# A nanobody against a Sphingobium NIPSNAP protein

Our target was a NIPSNAP domain-containing protein from Sphingobium, or possibly one domain of it. Its site was a largely hydrophobic surface of helices, strands and loops, with a few polar and acidic side chains. The binder was a 119-residue nanobody.

Target sequence: MSVYLQATLELDYETLPVFLNIVPDMKRIAESAGWEMIAGLVTKIGRANTVIHLWKLPDMNAFDTGIQAMAAAPEAGRIYQELCKSGAKETLIFADAAPYSPSR

Starting nanobody: QVQLQESGGGLVQSGGSLRLSCAASRNDVLIAIWGWYRQAPGNQRELVASITIGGRTNYVDSVKGRFTISRDIAENTVYLQMNSLNPEDTAVYYCKGELYRFFLLLPYWGKGTQVTVSS

Predicted structure:
Amino acid sequence: MSVYLQATLELDYETLPVFLNIVPDMKRIAESAGWEMIAGLVTKIGRANTVIHLWKLPDMNAFDTGIQAMAAAPEAGRIYQELCKSGAKETLIFADAAPYSPSR
Amino acid sequence: QVQLQESGGGLVQSGGSLRLSCAASRNDVLIAIWGWYRQAPGNQRELVASITIGGRTNYVDSVKGRFTISRDIAENTVYLQMNSLNPEDTAVYYCKGELYRFFLLLPYWGKGTQVTVSS
Repeated sequence: MSVYLQATLELDYETLPVFLNIVPDMKRIAESAGWEMIAGLVTKIGRANTVIHLWKLPDMNAFDTGIQAMAAAPEAGRIYQELCKSGAKETLIFADAAPYSPSR
Repeated sequence: QVQLQESGGGLVQSGGSLRLSCAASRNDVLIAIWGWYRQAPGNQRELVASITIGGRTNYVDSVKGRFTISRDIAENTVYLQMNSLNPEDTAVYYCKGELYRFFLLLPYWGKGTQVTVSS
């Protein structure tokens, strides 16, 4: 059964652009582990400088595979250092699709 | 910033049981992999059991069928049920939490709890 993963990242005015420049590398690595990005969202109104990524995973094991893929990637150290410097606060939610959710 | 605290160690007779617990100091962090390790005097610290957030477990051969690792995600706590203990299980047991941050894992270690199995 597919599992949905929401990552919410809280940044500030100076660090949001830095984070957004890192995302393509992280997305490519996550996709190699079978993650599919359903949506990538940046706050328009509400809590400023906040990013929401919604991922679809084939199962919970794909989460572990994504971590392994990042650890094996040559760019992992650089990505991690840049994310740490960004000061981002990351919150994860793992969820099942609701019965009324659109087909994907 | 995250601290891990073990409990449940002690002295038990051969054939007895103990249940170890290890709790993270915060519930707002994700421990993606929990592990129990042990170190007997003169030996290196060795993995005993591990569990991922997806529920995949791994055990060292010497404890298979006797030890069970489990976790409570809501309480950010890992357990080790140790049955049919023998004196060779005597060691300091450490919990390890591998905290998820930005697709990578950061290791945190508990202080350890002594398990002593008498004949």

Residues were numbered sequentially along each chain, not by an antibody scheme. Every structure and binding change was computed, and nothing was measured at the bench.

## Round 1: p.Thr52Asp

We began with p.Thr52Asp in CDR2, where the threonine lay against target Asp64 and hydrogen-bonded to it. Predicted affinity fell far below that of the starting design. No reliable pose emerged, plausibly because the swap set two negative charges side by side.

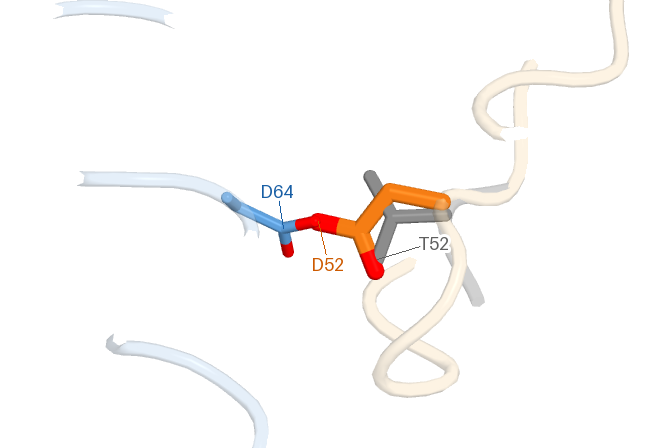
The p.Thr52Asp variant laid onto the earlier pose near target Asp64, with the old side chain gray, the new one orange and target residues blue. Throughout, dashed lines are the polar contacts of just the one model drawn; a bond that most other predictions lack is treated as absent in the text.

## Round 2: p.Leu104Phe

Next came p.Leu104Phe in CDR3, replacing a leucine that touched target Met70, Ala71 and Tyr80. This sequence was predicted to bind about as tightly as the start, which we kept. The ring left Ala71 and reached target Ala76, Ile79 and Leu83, so wider contact alone apparently bought nothing.

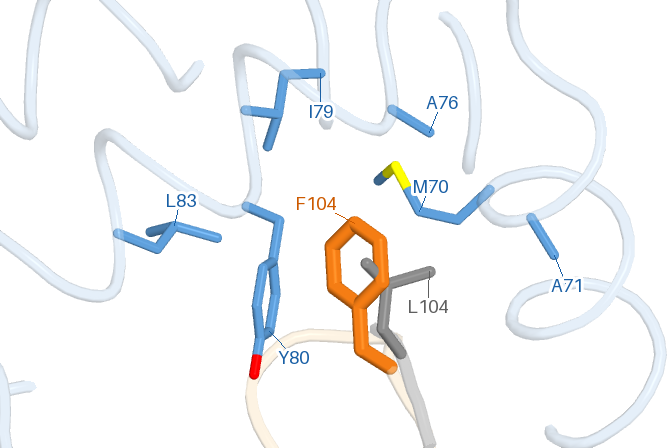
The p.Leu104Phe swap with target Met70, Ala71, Ala76, Ile79, Tyr80 and Leu83.

## Round 3: p.Arg101Ser

The CDR3 arginine replaced in p.Arg101Ser only grazed target Tyr80, Cys84 and Glu90. Grafting in serine loosened the predicted grip. Serine just brushed Glu90, and binder Leu104 lost target Met70. Such faint contacts explained little, though a positive charge near Glu90 may have been useful.

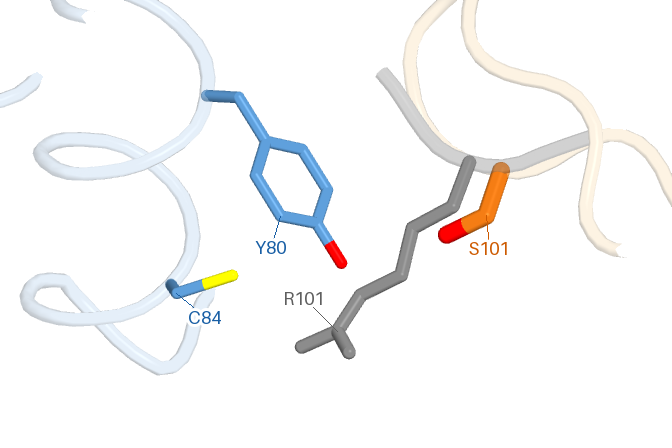
The p.Arg101Ser swap with target Tyr80 and Cys84.

## Round 4: p.Phe102Ile

With p.Phe102Ile we came to a CDR3 ring that nestled against target Leu9, Leu83, Ala88 and Glu90, while its backbone hydrogen-bonded to Glu90. In the model, the swap impaired binding. The backbone bond survived, but Leu9 and Ala88 were lost, suggesting that the shorter, branched isoleucine underfilled the pocket.

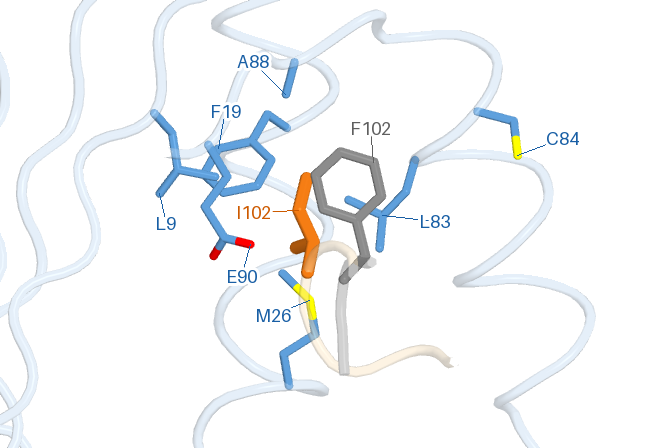
The p.Phe102Ile swap with target Leu9, Phe19, Met26, Leu83, Cys84, Ala88 and Glu90.

## Round 5: p.Phe102Met

The same ring, with the same contacts, was replaced in p.Phe102Met. This mutation left predicted affinity about level, so phenylalanine stayed. Methionine held target Leu9, Leu83 and Glu90, including the backbone bond. Elsewhere, the backbone of binder Gly54 gained a hydrogen bond to target Asp64, and binder Leu104 lost target Met70. Hydrophobic reach seemed to matter more here than aromaticity.

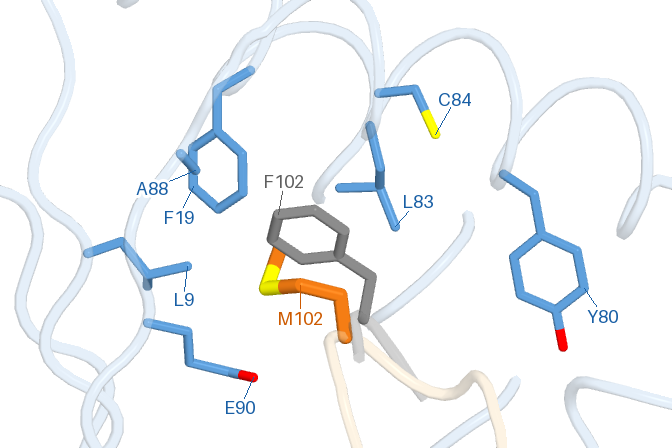
The p.Phe102Met swap with target Leu9, Phe19, Tyr80, Leu83, Cys84, Ala88 and Glu90.

## Round 6: p.Leu104Met and p.Leu105Thr

This round paired p.Leu104Met with p.Leu105Thr in CDR3. The first leucine touched target Met70, Ala71 and Tyr80, and the second target Ile67. The variant outperformed the start in predicted binding and became the best design so far. Methionine traded Ala71 for target Ala76, while threonine kept Ile67. A more flexible fit or less exposed hydrophobic surface might have helped, but neither swap could be credited alone.

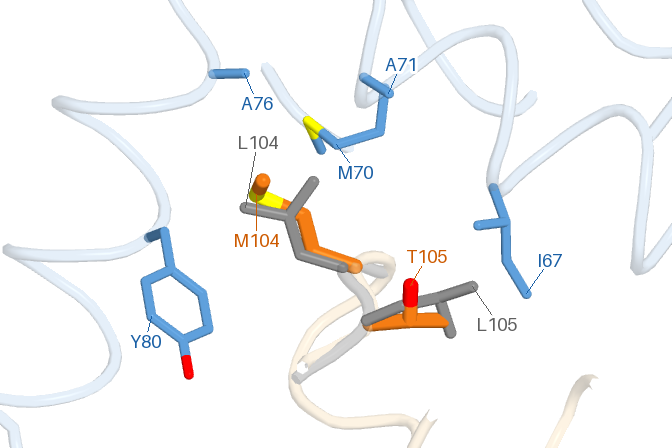
The p.Leu104Met and p.Leu105Thr swaps with target Ile67, Met70, Ala71, Ala76 and Tyr80.

## Round 7: p.Tyr100Leu and p.Arg101Leu

Then came p.Tyr100Leu with p.Arg101Leu. The CDR3 tyrosine rested on target Phe63, Ile67, Glu90 and Leu92, while the arginine skimmed target Tyr80, Cys84, Ala88 and Glu90. Predicted affinity declined steeply from the best design so far, and the complex could not be placed with confidence. Losing the broad ring, the charge or both could have been responsible.

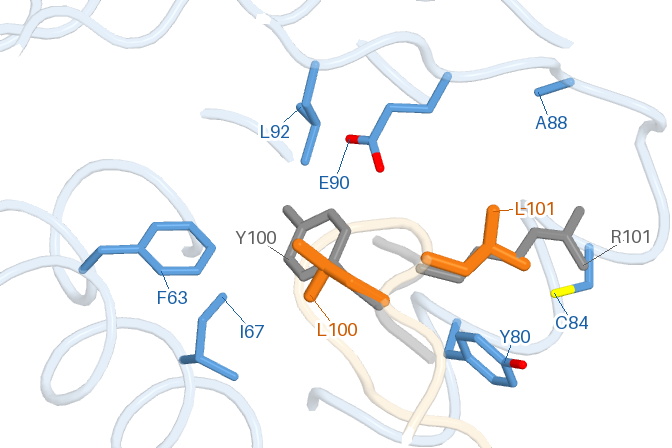
The p.Tyr100Leu and p.Arg101Leu swaps with target Phe63, Ile67, Tyr80, Cys84, Ala88, Glu90 and Leu92.

## Round 8: p.Gly54Arg and p.Phe102Tyr

Here p.Gly54Arg accompanied p.Phe102Tyr. The CDR2 glycine lightly touched target Met60, Asn61 and Asp64. The phenylalanine now sat against target Tyr80, Leu83, Cys84, Ala88 and Glu90, with its backbone bond intact. This sequence was predicted to bind far more loosely.

The pose shifted, and arginine found no stable partner. Tyrosine kept the backbone bond but moved against target Ala7, Leu9, Phe19, Met26 and His53, hydrogen-bonding to target His53 and Trp55. Despite other new contacts, binder Leu30 lost target Phe63 and binder Thr52 lost target Asp64. Either swap might have displaced the nanobody.

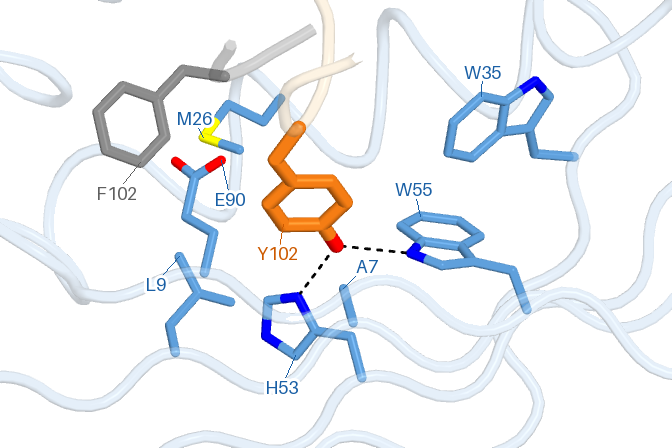
The p.Phe102Tyr swap with target Ala7, Leu9, Met26, Trp35, His53, Trp55 and Glu90.

## Round 9: p.Phe103Met

In p.Phe103Met, the outgoing CDR3 ring lay against target Ile29, Ala30, Trp35, Gly66 and Met70. Grafting methionine onto the best design so far improved its predicted grip, and we carried it forward. Methionine exchanged Ile29 for target Met26 and kept the rest. A flexible hydrophobic chain probably followed this pocket better than a rigid ring.

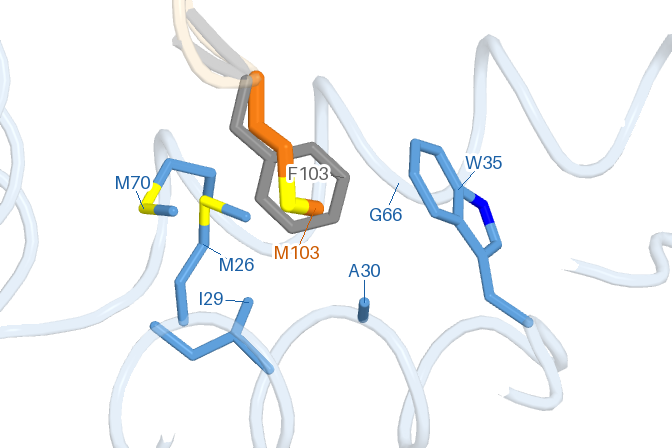
The p.Phe103Met swap with target Met26, Ile29, Ala30, Trp35, Gly66 and Met70.

## Round 10: p.Arg101Lys and p.Leu106Ile

We next saw p.Arg101Lys with p.Leu106Ile in CDR3. The arginine now leaned on target Cys84, and the leucine grazed target Tyr80. Modeled binding appeared essentially unaffected, and neither swap was kept. Lysine brushed target Glu90, and isoleucine made no lasting contact. Both swaps preserved side-chain character at lightly engaged positions, which may explain the tolerance.

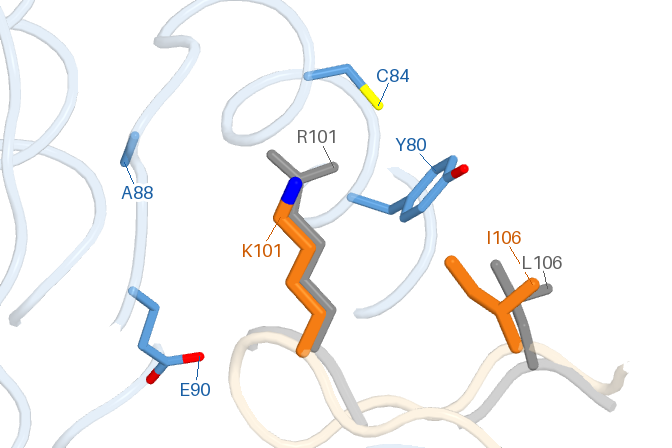
The p.Arg101Lys and p.Leu106Ile swaps with target Tyr80, Cys84, Ala88 and Glu90.

## Round 11: p.Arg101Pro and p.Phe102Tyr

The pair p.Arg101Pro and p.Phe102Tyr replaced the arginine on target Cys84 and the ring among target Tyr80, Leu83, Cys84, Ala88 and Glu90. These mutations severely compromised predicted affinity, leaving no trustworthy pose. Proline could have distorted the backbone beside the Glu90 hydrogen bond, or tyrosine's hydroxyl could have been a poor fit for the pocket.

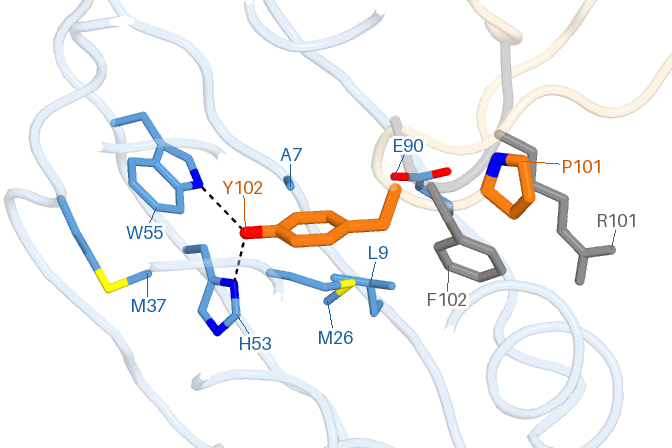
The p.Phe102Tyr and p.Arg101Pro swaps with target Ala7, Leu9, Met26, Met37, His53, Trp55 and Glu90.

## Round 12: p.Ala32Phe and p.Met104Val

This round combined p.Ala32Phe and p.Met104Val. The CDR1 alanine made glancing contact with target Phe63 and Ile67, and the methionine rested on target Met70 and Tyr80. The variant's predicted binding greatly underperformed the best design so far. Valine kept both partners. The new ring pressed on target Phe63, Asp64 and Ile67, while binder Leu30 lost target Phe63 and Phe94. That suggested crowding in CDR1, although valine could also have contributed.

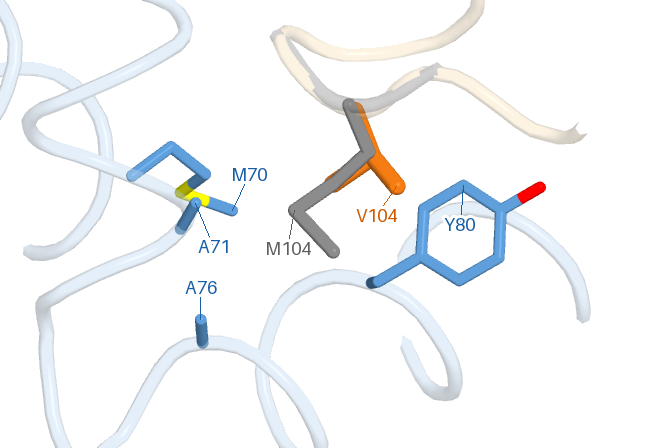
The p.Met104Val swap with target Met70, Ala71, Ala76 and Tyr80.

## Round 13: p.Thr52Ser

With p.Thr52Ser we returned to the threonine, which now simply lay against target Asp64. Predicted affinity showed no real departure from the best design so far, so threonine stayed. Serine hydrogen-bonded to Asp64, suggesting that either small, neutral hydroxyl side chain suited this acidic neighbor.

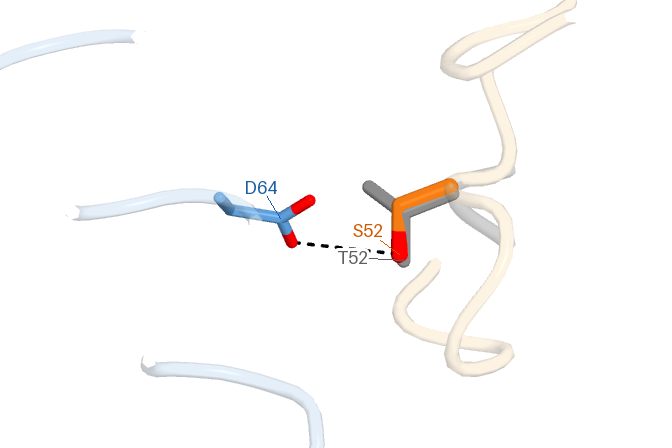
The p.Thr52Ser swap with target Asp64.

## Round 14: p.Met103Ser

The swap p.Met103Ser replaced the methionine lodged among target Met26, Ala30, Trp35, Gly66 and Met70. The resulting sequence was predicted to bind much more weakly. Serine retained only Met70. Being short and polar, it probably left empty a hydrophobic pocket that both phenylalanine and methionine had occupied.

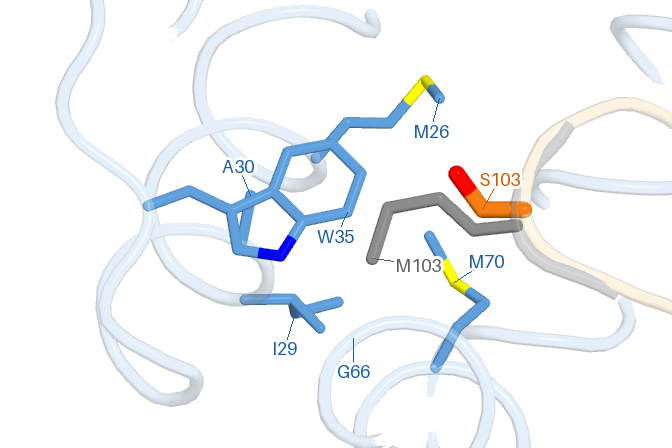
The p.Met103Ser swap with target Met26, Ile29, Ala30, Trp35, Gly66 and Met70.

## Round 15: p.Gly54Met

In p.Gly54Met, the original glycine now only skimmed target Met60. Adding methionine loosened the predicted grip, even though it settled against target Met60 and Asn61. The contacts did not explain this. Perhaps CDR2 needed the backbone freedom of glycine.

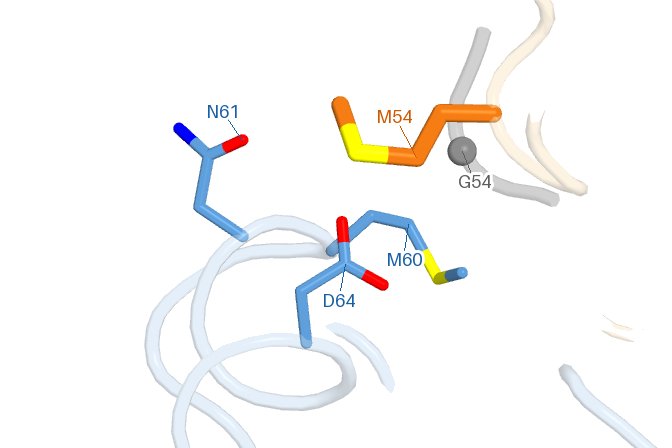
The p.Gly54Met swap with target Met60, Asn61 and Asp64.

## Round 16: p.Tyr100Leu and p.Met104Tyr

Here p.Tyr100Leu was joined by p.Met104Tyr. The original tyrosine covered target Phe63, Ile67 and Leu92, and the methionine touched target Met70 and Tyr80. In the model, the pair badly impaired binding. Leucine missed Ile67, and the new tyrosine traded Met70 for target Leu83. Binder Phe102 lost target Tyr80 and Cys84, and binder Leu30 lost target Phe63. The swaps seemed to disturb their neighbors, though their shares could not be separated.

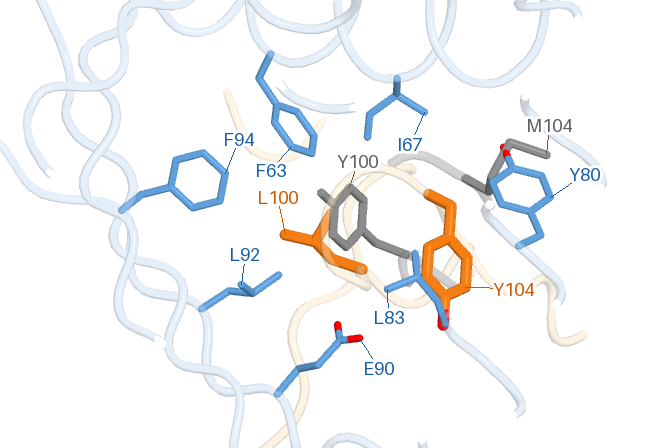
The p.Met104Tyr and p.Tyr100Leu swaps with target Phe63, Ile67, Tyr80, Leu83, Glu90, Leu92 and Phe94.

## Round 17: p.Ile53Leu

The swap p.Ile53Leu changed a CDR2 isoleucine that touched target Phe63. This mutation boosted predicted affinity and was kept. Leucine held Phe63 and added target Met60 and Phe94, although binder Leu30 lost Phe63. Branching farther from the backbone probably let it extend across this hydrophobic patch.

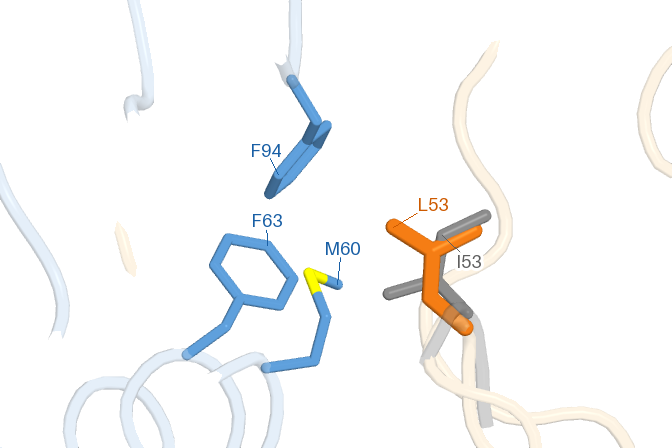
The p.Ile53Leu swap with target Met60, Phe63 and Phe94.

## What this target wanted from a binder

The best design overall carried p.Ile53Leu, p.Phe103Met, p.Leu104Met and p.Leu105Thr. It was predicted to bind far better than the start, with a confidently modeled interface.

Final nanobody: QVQLQESGGGLVQSGGSLRLSCAASRNDVLIAIWGWYRQAPGNQRELVASITLGGRTNYVDSVKGRFTISRDIAENTVYLQMNSLNPEDTAVYYCKGELYRFMMTLPYWGKGTQVTVSS

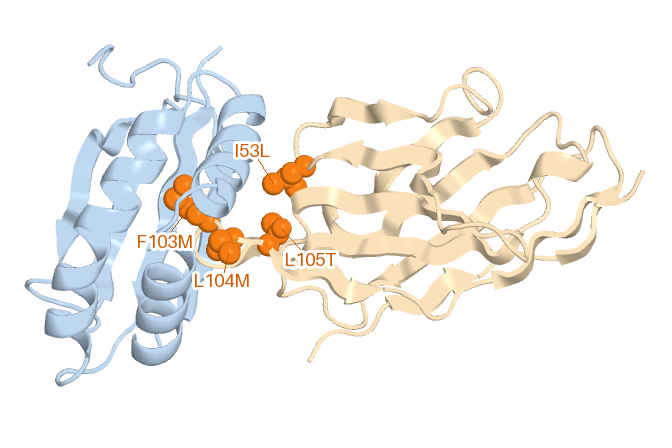
The whole final complex, with the target pale blue, the binder pale orange and side chains that differ from the start as orange spheres.

In CDR3, the predictions favored hydrophobic side chains with enough reach. Binder position 102 took phenylalanine or methionine, with a backbone bond to target Glu90. Position 103 did best with methionine, in the pocket around target Met26 and Trp35. Binder Tyr100 covered target Phe63, Ile67 and Leu92, though it was never swapped alone. Binder Met104 and Thr105 were favored as a pair, on target Met70, Tyr80 and Ile67. Position 101 appeared to prefer a long, positive side chain.

In CDR2, they favored threonine or serine at 52 beside target Asp64, leucine at 53 against target Met60, Phe63 and Phe94, and glycine at 54. Binder Arg56, never varied, hydrogen-bonded to target Asn61 and formed a salt bridge with Asp64.

The predictions argued against aspartate at binder position 52, methionine at 54, serine at 101 or 103, and isoleucine at 102. Leucine at 100, tyrosine at 102 and phenylalanine at 32 were suspect, but appeared only alongside other swaps. Throughout, a side chain's fit seemed to matter more than how many neighbors it touched.